Fitting a helical minibinder to a Cytobacillus HD-GYP protein

A protein surface rich in aromatic rings, leucines and methionines poses a problem of fit. A binder has to cover those greasy side chains closely while accommodating the charged groups and backbone atoms around them. The site on this HD-GYP domain-containing protein from Cytobacillus was such a surface, and a 64-residue minibinder with three helices was varied against it. All structures and effects on binding described here were predicted by computer rather than measured.

Target sequence: MIFKEVEKINEELLEETHTLVTALFHHCLDTYMHSFRVGDELYAFSNFLGFSNAQEIFVLGLLHDIGKLKIPYSLLNKTTPLTKSEFAEIKNHADYGKKILYKLDVFPPEYAMCVKYHHENFDGSGYFGIAGKEIPLLARMIRVIDSYDTMLNGRIYQHTKCHDVVVDEL

Starting binder: GEQQRRDIETFMKLFRDLIAGLDDEHAPMIRFVEYLIGALSSALARNELDGRATRLSFMRNYRD

The two are predicted to dock like this:
């Protein structure tokens, strides 16, 4: 994200955000819950650091996985190992999310780019291969918090449809 | 345990990558992230690993 005074979050943006996350709730509850946790943690992180755009960062957290609306629930919730093509399709959520937000005039174009690049690594080993400062700062912030939530909350998930194998205690 | 150690090492790398290449205009963020990396490094060195962290606990602890 380039540094500039960000457009004020308005009612139309909030209404569209609500519509999108409601769709996510009905499509995949686990993704919806994850998205809210990431949004909450990004909001707290941004406020603590004194960012003037913490509400915008919250919205980006809520929407970072919105591209999963384009991925069948059966693939998102698959409990067996993914094929290379299935994994490639799940990775497409980053580009799908960018396309969803870019088509909706209520969102600044920067939102779409942050969503596209939220799986990029600083060394260029991410989904699209961009590196370093080419990755928007907010996308890098999302990357950290997204990883934290997935590792913490995903590993304690104990439903019968859990993707991870439970490891015996030491 | 071992999984928590790997998770902490992953977070330390992600935090280092987050602030990499930032300059003085982001100094508060750099200082806070360096504090978090230091705290995580100290926990690893003392083997004081938390099996679960609540949301926002790192941020709240920094303020106090």
């Amino acid at each position: 994200m380039i540094f500039k005074e960000v457009e004020k979050i308005n009612e139309e943006l909030l209404e569209e955000t609500h519509t999108l996350v409601t769709a996510l709730f009905h499509h995949c509850l686990d993704t919806y819950m994850h998205s809210f946790r990431v949004g909450d943690e990004l909001y707290a992180f941004s406020n603590f650091l004194g960012f003037s755009n913490a509400q915008e960062i919250f919205v980006l957290g809520l929407l970072h996985d919105i591209g999963k609306l384009k991925i069948p629930y059966s693939l998102l919730n698959k409990t067996t190992p993914l094929t290379k093509s299935e994994f490639a399709e799940i990775k497409n959520h980053a580009d799908y999310g960018k396309k969803i937000l870019y088509k909706l005039d209520v969102f600044p174009p920067e939102y779409a780019m942050c969503v596209k690049y939220h799986h990029e690594n600083f060394d260029g080993s991410g989904y699209f291969g961009i590196a370093g400062k080419e990755i928007p700062l907010l996308a890098r912030m999302i990357r950290v918090i997204d990883s934290y939530d997935t590792m913490l909350n995903g590993r304690i998930y104990q439903h019968t449809k859990c993707h991870d194998v439970v490891v015996d205690e030491l | 345990g071992e999984q928590q150690r790997r998770d902490i090492e992953t977070f330390m790398k992600l935090f280092r990558d987050l602030i990499a290449g930032l300059d003085d205009e982001h100094a508060p963020m750099i200082r806070f992230v360096e504090y978090l990396i230091g705290a995580l490094s100290s926990a690893l060195a003392r083997n004081e690993l938390d099996g679960r962290a609540t949301r926002l606990s790192f941020m709240r602890n920094y303020r106090d």

In the starting model, the binder's first helix laid Phe11, Leu14, Phe15 and Leu18 across a patch that included target Phe45, Val144 and Tyr148, while binder Asp7 formed a salt bridge with target Arg155. The second helix covered target Phe48 and Leu49, and the third reached target Ala44 and Phe45. Each mutant was compared with the baseline, meaning the best design up to that point, and its swaps were carried forward only if it ranked better.

Phe32Arg, in the second helix, scored far above the starting design. The phenylalanine had rested against target Phe45, Phe48 and Leu49. Arginine still lay against the latter two and added a hydrogen bond to the backbone of Phe48. Its hydrocarbon stem and polar tip probably suited a spot where greasy side chains met an available backbone carbonyl. The whole binder also shifted, which may have contributed: its Phe15 reached target Phe45, its Leu36 met target Phe48, and its Met29 traded target Met141 for Phe51. This mutant became the baseline.

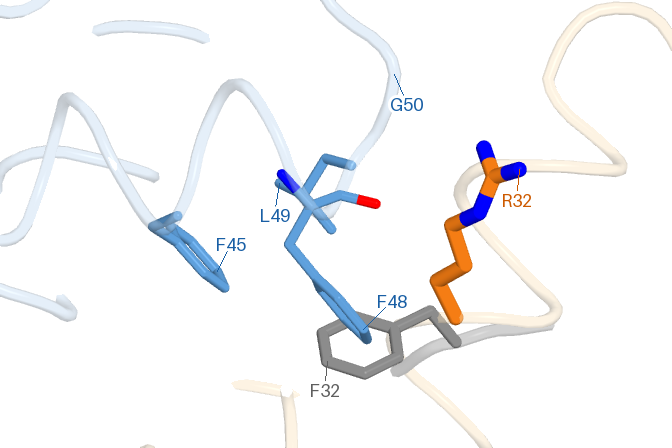
Phe32Arg beside target Phe45, Phe48, Leu49 and Gly50, with the old side chain in gray, the new one in orange and target residues in blue. The close-ups each come from a single predicted structure, whose polar contacts are dashed; the description keeps to bonds found in a majority of the models.

Arg52His, in the third helix, ranked about the same as the baseline. Neither side chain held a steady contact with the target, so trading a long cation for a small ring had little to disturb. Arg52 stayed.

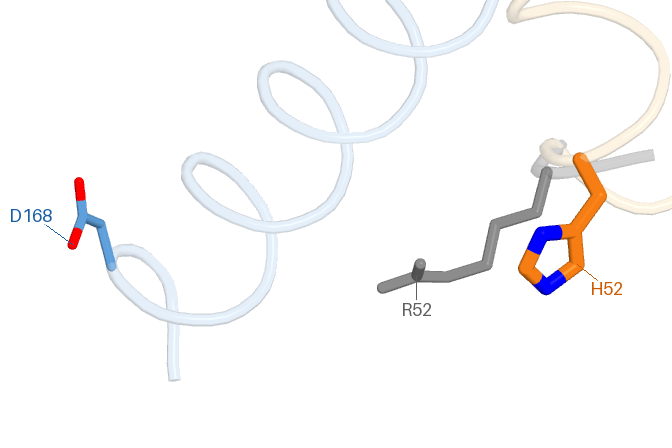
Arg52His, shown with target Asp168.

Tyr62Val, in the loop near the binder's C terminus, left the ranking essentially unchanged. Tyrosine had leaned on target Phe48, whereas valine touched Ala44 and Phe45 as well. Among other rearrangements, binder Met59 moved off target Phe45 and Phe48 and onto Glu41, so gains and losses may have cancelled. The swap was not kept.

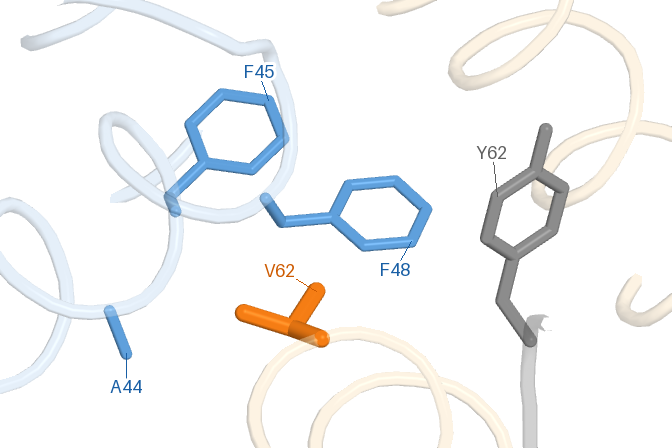
Tyr62Val with target Ala44, Phe45 and Phe48, the old binder overlaid on the new pose.

Gly51Leu ranked better than the baseline. Glycine, with no side chain, had made no lasting contact from this position in the third helix. Leucine reached target Tyr148 and Leu152, and covering these hydrophobic neighbors was the likely benefit. Elsewhere, binder Phe11 picked up target Val144, while binder Leu56 let go of target Tyr148. Leu51 was carried forward.

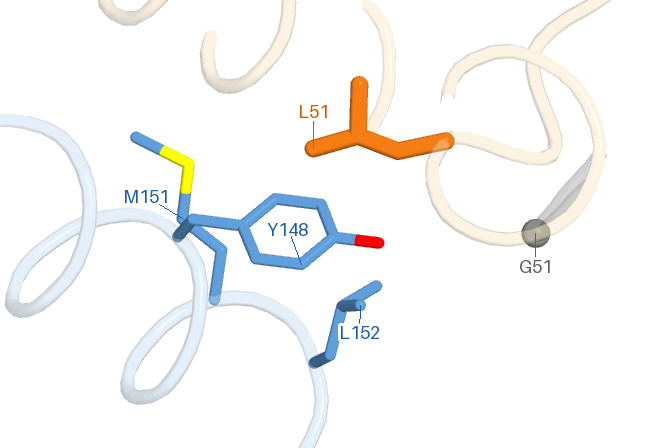
Gly51Leu with target Tyr148, Met151 and Leu152, the old binder overlaid on the new pose.

With Glu9Arg, in the first helix, the design scored level with the baseline. The swap reversed a charge, but neither residue engaged the target, which probably explained the indifference. Glu9 remained.

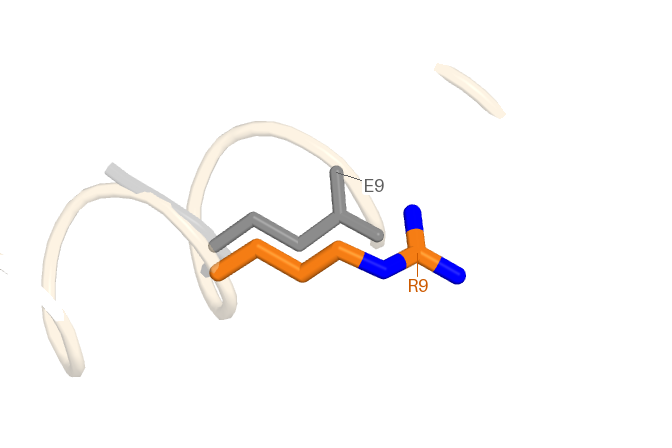
Glu9Arg, with no target residue near enough to be drawn.

Arg55Val, in the third helix, scored above the baseline. In the starting design this arginine had formed salt bridges with target Glu41 and Asp149 while sitting near the like charge of Arg37, but by now it only rested on target Tyr148. Valine made no steady contact in this mutant. Binder Leu14 moved from target Val144 to Leu170, and binder Leu18 lost its backbone hydrogen bond to target Arg140. These contacts did not explain the gain, although removing a charge without a partner from beside a greasy surface may have helped. Val55 joined the baseline.

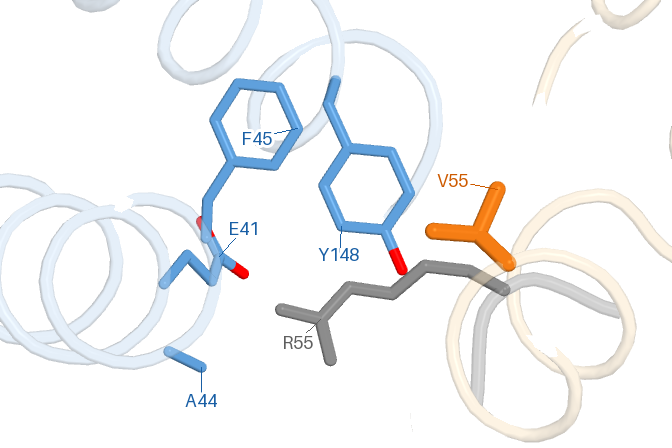
Arg55Val, shown with target Glu41, Ala44, Phe45 and Tyr148.

Leu36Ile, in the second helix, ranked worse. Both isomers touched target Phe48, and binder Arg52 even gained a hydrogen bond to target Asn153, so the contacts offered no clear cause. Isoleucine branches closer to the backbone than leucine and may have fitted the helix or the neighboring ring less comfortably. Leu36 was retained.

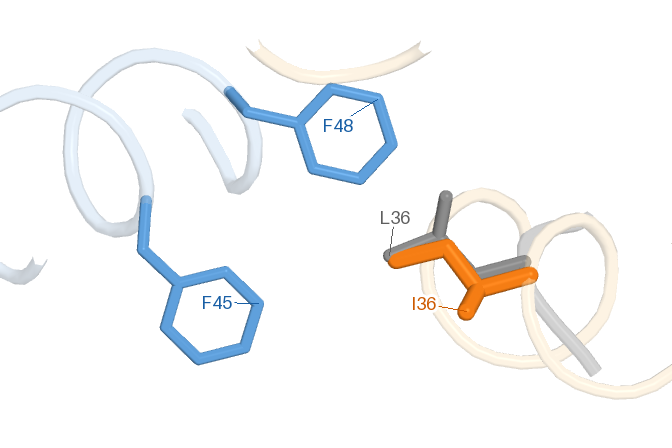
Leu36Ile beside target Phe45 and Phe48.

Phe15Leu and Phe58Ala, made together, scored above the baseline. In the first helix, Phe15 had touched target Phe45 and Val144, and leucine kept only Phe45. In the third helix, position 58 merely grazed target Phe48 before and after. Binder Leu51 gained target Met151, while binder Met59 lost target Ala44. Shedding bulky rings may have let the helices settle differently, but neither swap could be credited alone. Both were carried forward.

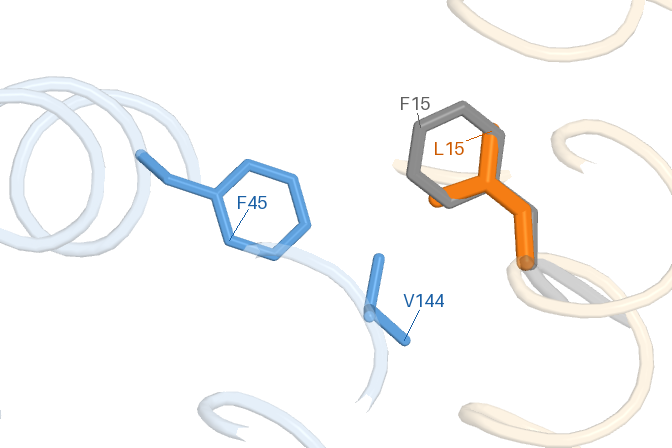
Phe15Leu beside target Phe45 and Val144.

His26Asn, in the loop between the first two helices, made no real difference to the ranking. Histidine had only brushed target Leu137, and asparagine had no stable contact, so there seemed little to lose. Small adjustments followed elsewhere, including binder Leu22 meeting target Leu137 and binder Leu18 leaving target Met141. His26 stayed.

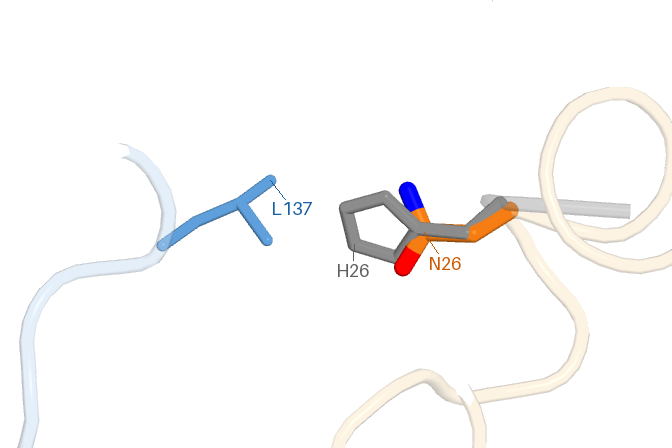
His26Asn near target Leu137.

Leu15Trp ranked alongside the baseline. Where leucine had touched target Phe45, the large indole ring also reached Leu49 and Val144. Its neighbors rearranged, however: despite some new contacts, binder Leu18 came off target Phe45 and Val144, and binder Leu36 came off target Phe48. The extra bulk appeared to redistribute the packing without improving it, and Leu15 was kept.

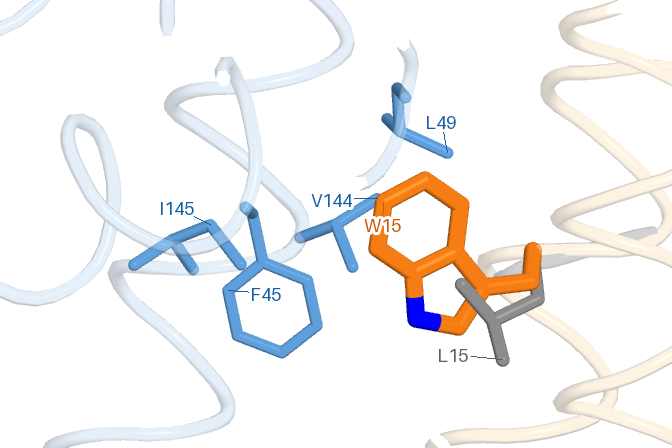
Leu15Trp among target Phe45, Leu49, Val144 and Ile145.

The Leu51Tyr mutant scored about the same as the baseline. Tyrosine preserved the contacts with target Tyr148 and Leu152 but gave up Met151, while binder Met59 regained target Ala44. An aromatic ring apparently covered this patch about as well as an aliphatic chain. Leucine remained in place.

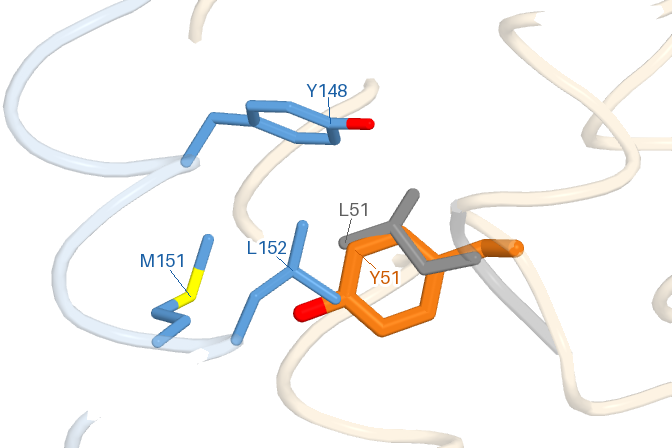
Leu51Tyr beside target Tyr148, Met151 and Leu152.

Arg32Met combined with Leu51Asp scored far below the baseline. Methionine still touched target Phe48, but it lacked arginine's hydrogen bond to that residue's backbone and lost target Leu49. Aspartate, short and charged, held none of leucine's contacts with target Tyr148, Met151 and Leu152. Either loss could plausibly have hurt, and this mutant could not show how the cost was divided. Both swaps were discarded.

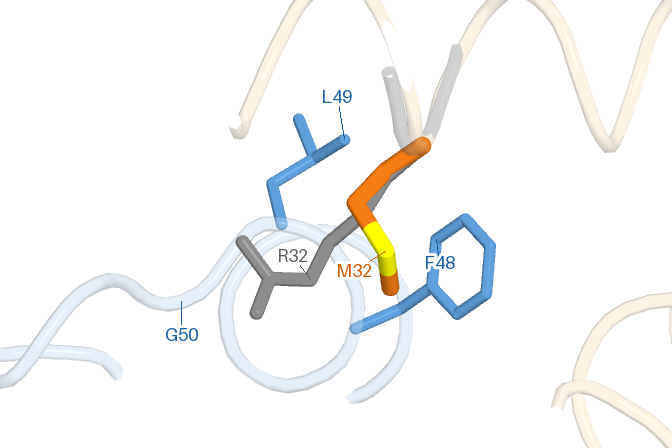
Arg32Met beside target Phe48, Leu49 and Gly50.

Met59His, in the third helix, ranked neither better nor worse. Histidine lay against target Phe45 and Phe48 just as methionine had, suggesting that a flat, more polar ring could stand in for the flexible thioether. The baseline kept Met59.

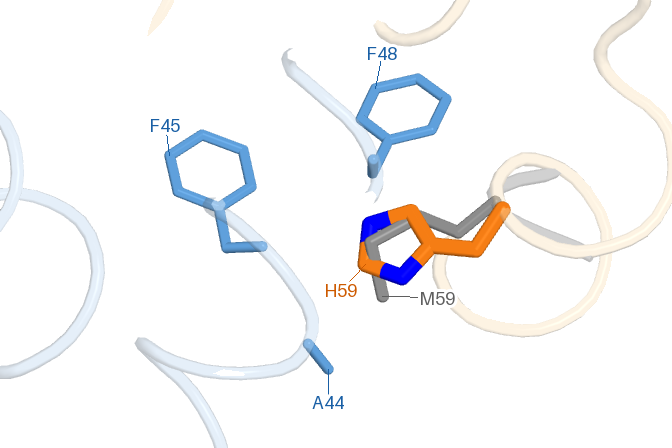
Met59His with target Ala44, Phe45 and Phe48.

Asp7Phe and His26Tyr together scored on a par with the baseline. In the first helix, phenylalanine kept the contact with target Met151 but gave up the salt bridge to Arg155. In the loop, tyrosine sat more fully on target Leu137 than histidine had. Binder Gln3 also lost target Arg155, and binder Leu51 lost target Met151. The changes may have offset each other or simply mattered little, and neither swap was kept.

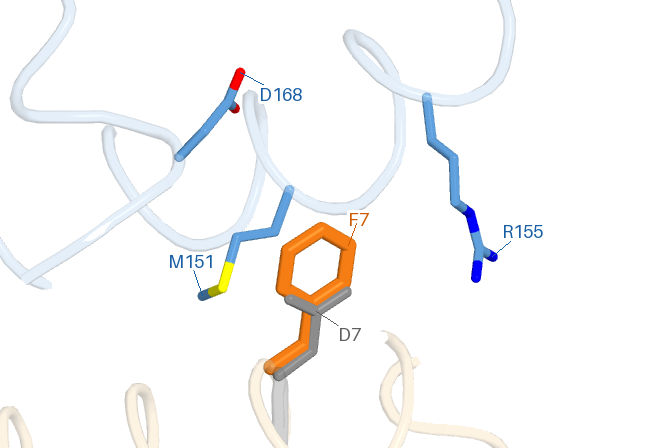
Asp7Phe with target Met151, Arg155 and Asp168.

Met59Tyr left the design ranked about where it was. Tyrosine retained methionine's contacts with target Phe45 and Phe48 and added Ala44, while binder Tyr35 also reached target Phe48. Taken with the histidine mutant, this suggested that several shapes could cover those rings adequately. Met59 again stayed.

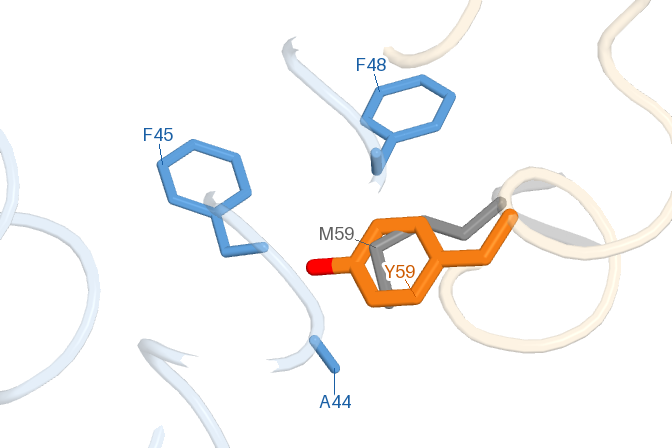
Met59Tyr with target Ala44, Phe45 and Phe48.

The pair Leu14Met and Arg52Tyr roughly tied with the baseline. In the first helix, methionine extended beyond leucine's contact with target Val144 to Arg143 and Ser147. Binder Arg52 had by this stage settled against target Leu152 and formed a hydrogen bond to Asn153, and tyrosine kept only the Leu152 contact. Wider packing at one position may have balanced a lost polar bond at the other. Neither swap went forward.

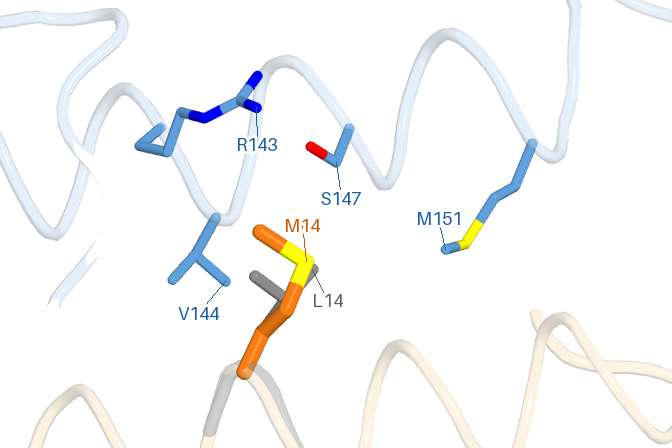
Leu14Met among target Arg143, Val144, Ser147 and Met151.

Ala20Tyr, in the loop after the first helix, scored much like the baseline. Alanine's methyl group already touched target Phe122, and the far larger tyrosine found no additional partner. Much of its ring probably remained in solvent. Ala20 was retained.

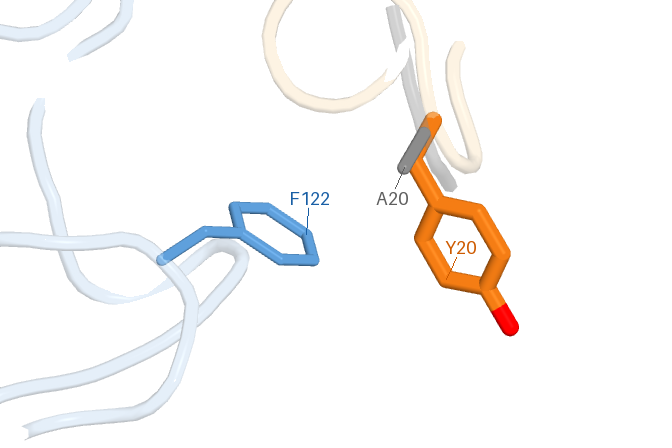
Ala20Tyr beside target Phe122.

Asp7Trp with Ala20Val produced no appreciable change in rank. Tryptophan stayed on target Met151 without aspartate's salt bridge to Arg155, and valine touched target Phe122 as alanine had. Binder Gln3 and Leu51 again lost target Arg155 and Met151, respectively. The salt bridge therefore looked dispensable, though it was only ever removed alongside another swap. The baseline was unchanged.

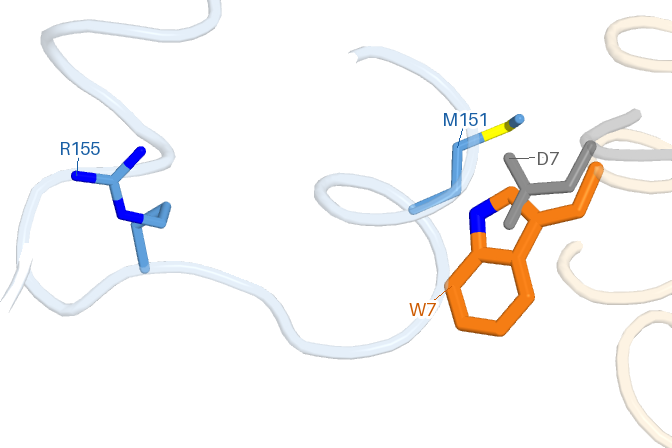
Asp7Trp with target Met151 and Arg155.

Thr10Met, in the first helix, ranked level with the baseline. Threonine had touched target Met151, and methionine stretched on to Leu170 as well. The added contact may have been too peripheral to repay the cost of ordering a flexible side chain. Thr10 stayed.

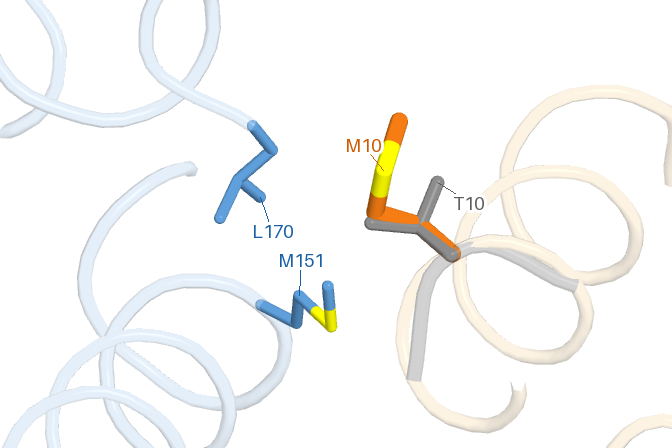
Thr10Met beside target Met151 and Leu170.

The best design overall was the baseline carrying Phe15Leu, Phe32Arg, Gly51Leu, Arg55Val and Phe58Ala. It ranked far better than the starting design, and its interface was predicted with confidence.

Final binder: GEQQRRDIETFMKLLRDLIAGLDDEHAPMIRRVEYLIGALSSALARNELDLRATVLSAMRNYRD

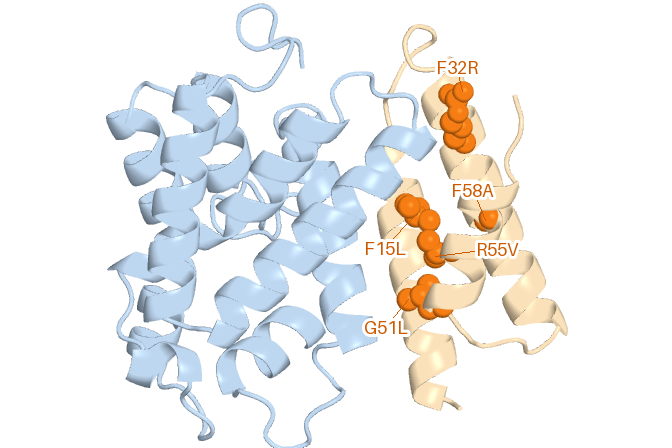
The final complex, with the target in pale blue, the binder in pale orange and the side chains that differ from the start as orange spheres.

Against this target, the predictions favored broad hydrophobic coverage with polar groups where they had a partner. Binder Phe11, Leu14, Leu15 and Leu18 covered the patch around target Phe45 and Val144, while binder Met29, Leu36, Met59 and Tyr62 gathered around target Phe48 and Leu49. At binder position 32, the preferred residue was arginine, which could both lie against that pair and bond to the target backbone. Position 51 favored a sizeable side chain, leucine or tyrosine, over target Tyr148 and Leu152. At binder position 55, a small nonpolar valine, which rested on target Tyr148 in the final model, was preferred to arginine. Leucine at 15 and alanine at 58 were favored as a pair over phenylalanines.

The predictions argued against isoleucine at binder position 36, and strongly against combining methionine at 32 with aspartate at 51. They gave no reward for the larger side chains tried at binder positions 7, 10, 20 and 59, or for tryptophan at 15. Added bulk was favored where it covered a greasy patch from a previously empty position, and was expected to do little for binding where the existing residue already reached the target.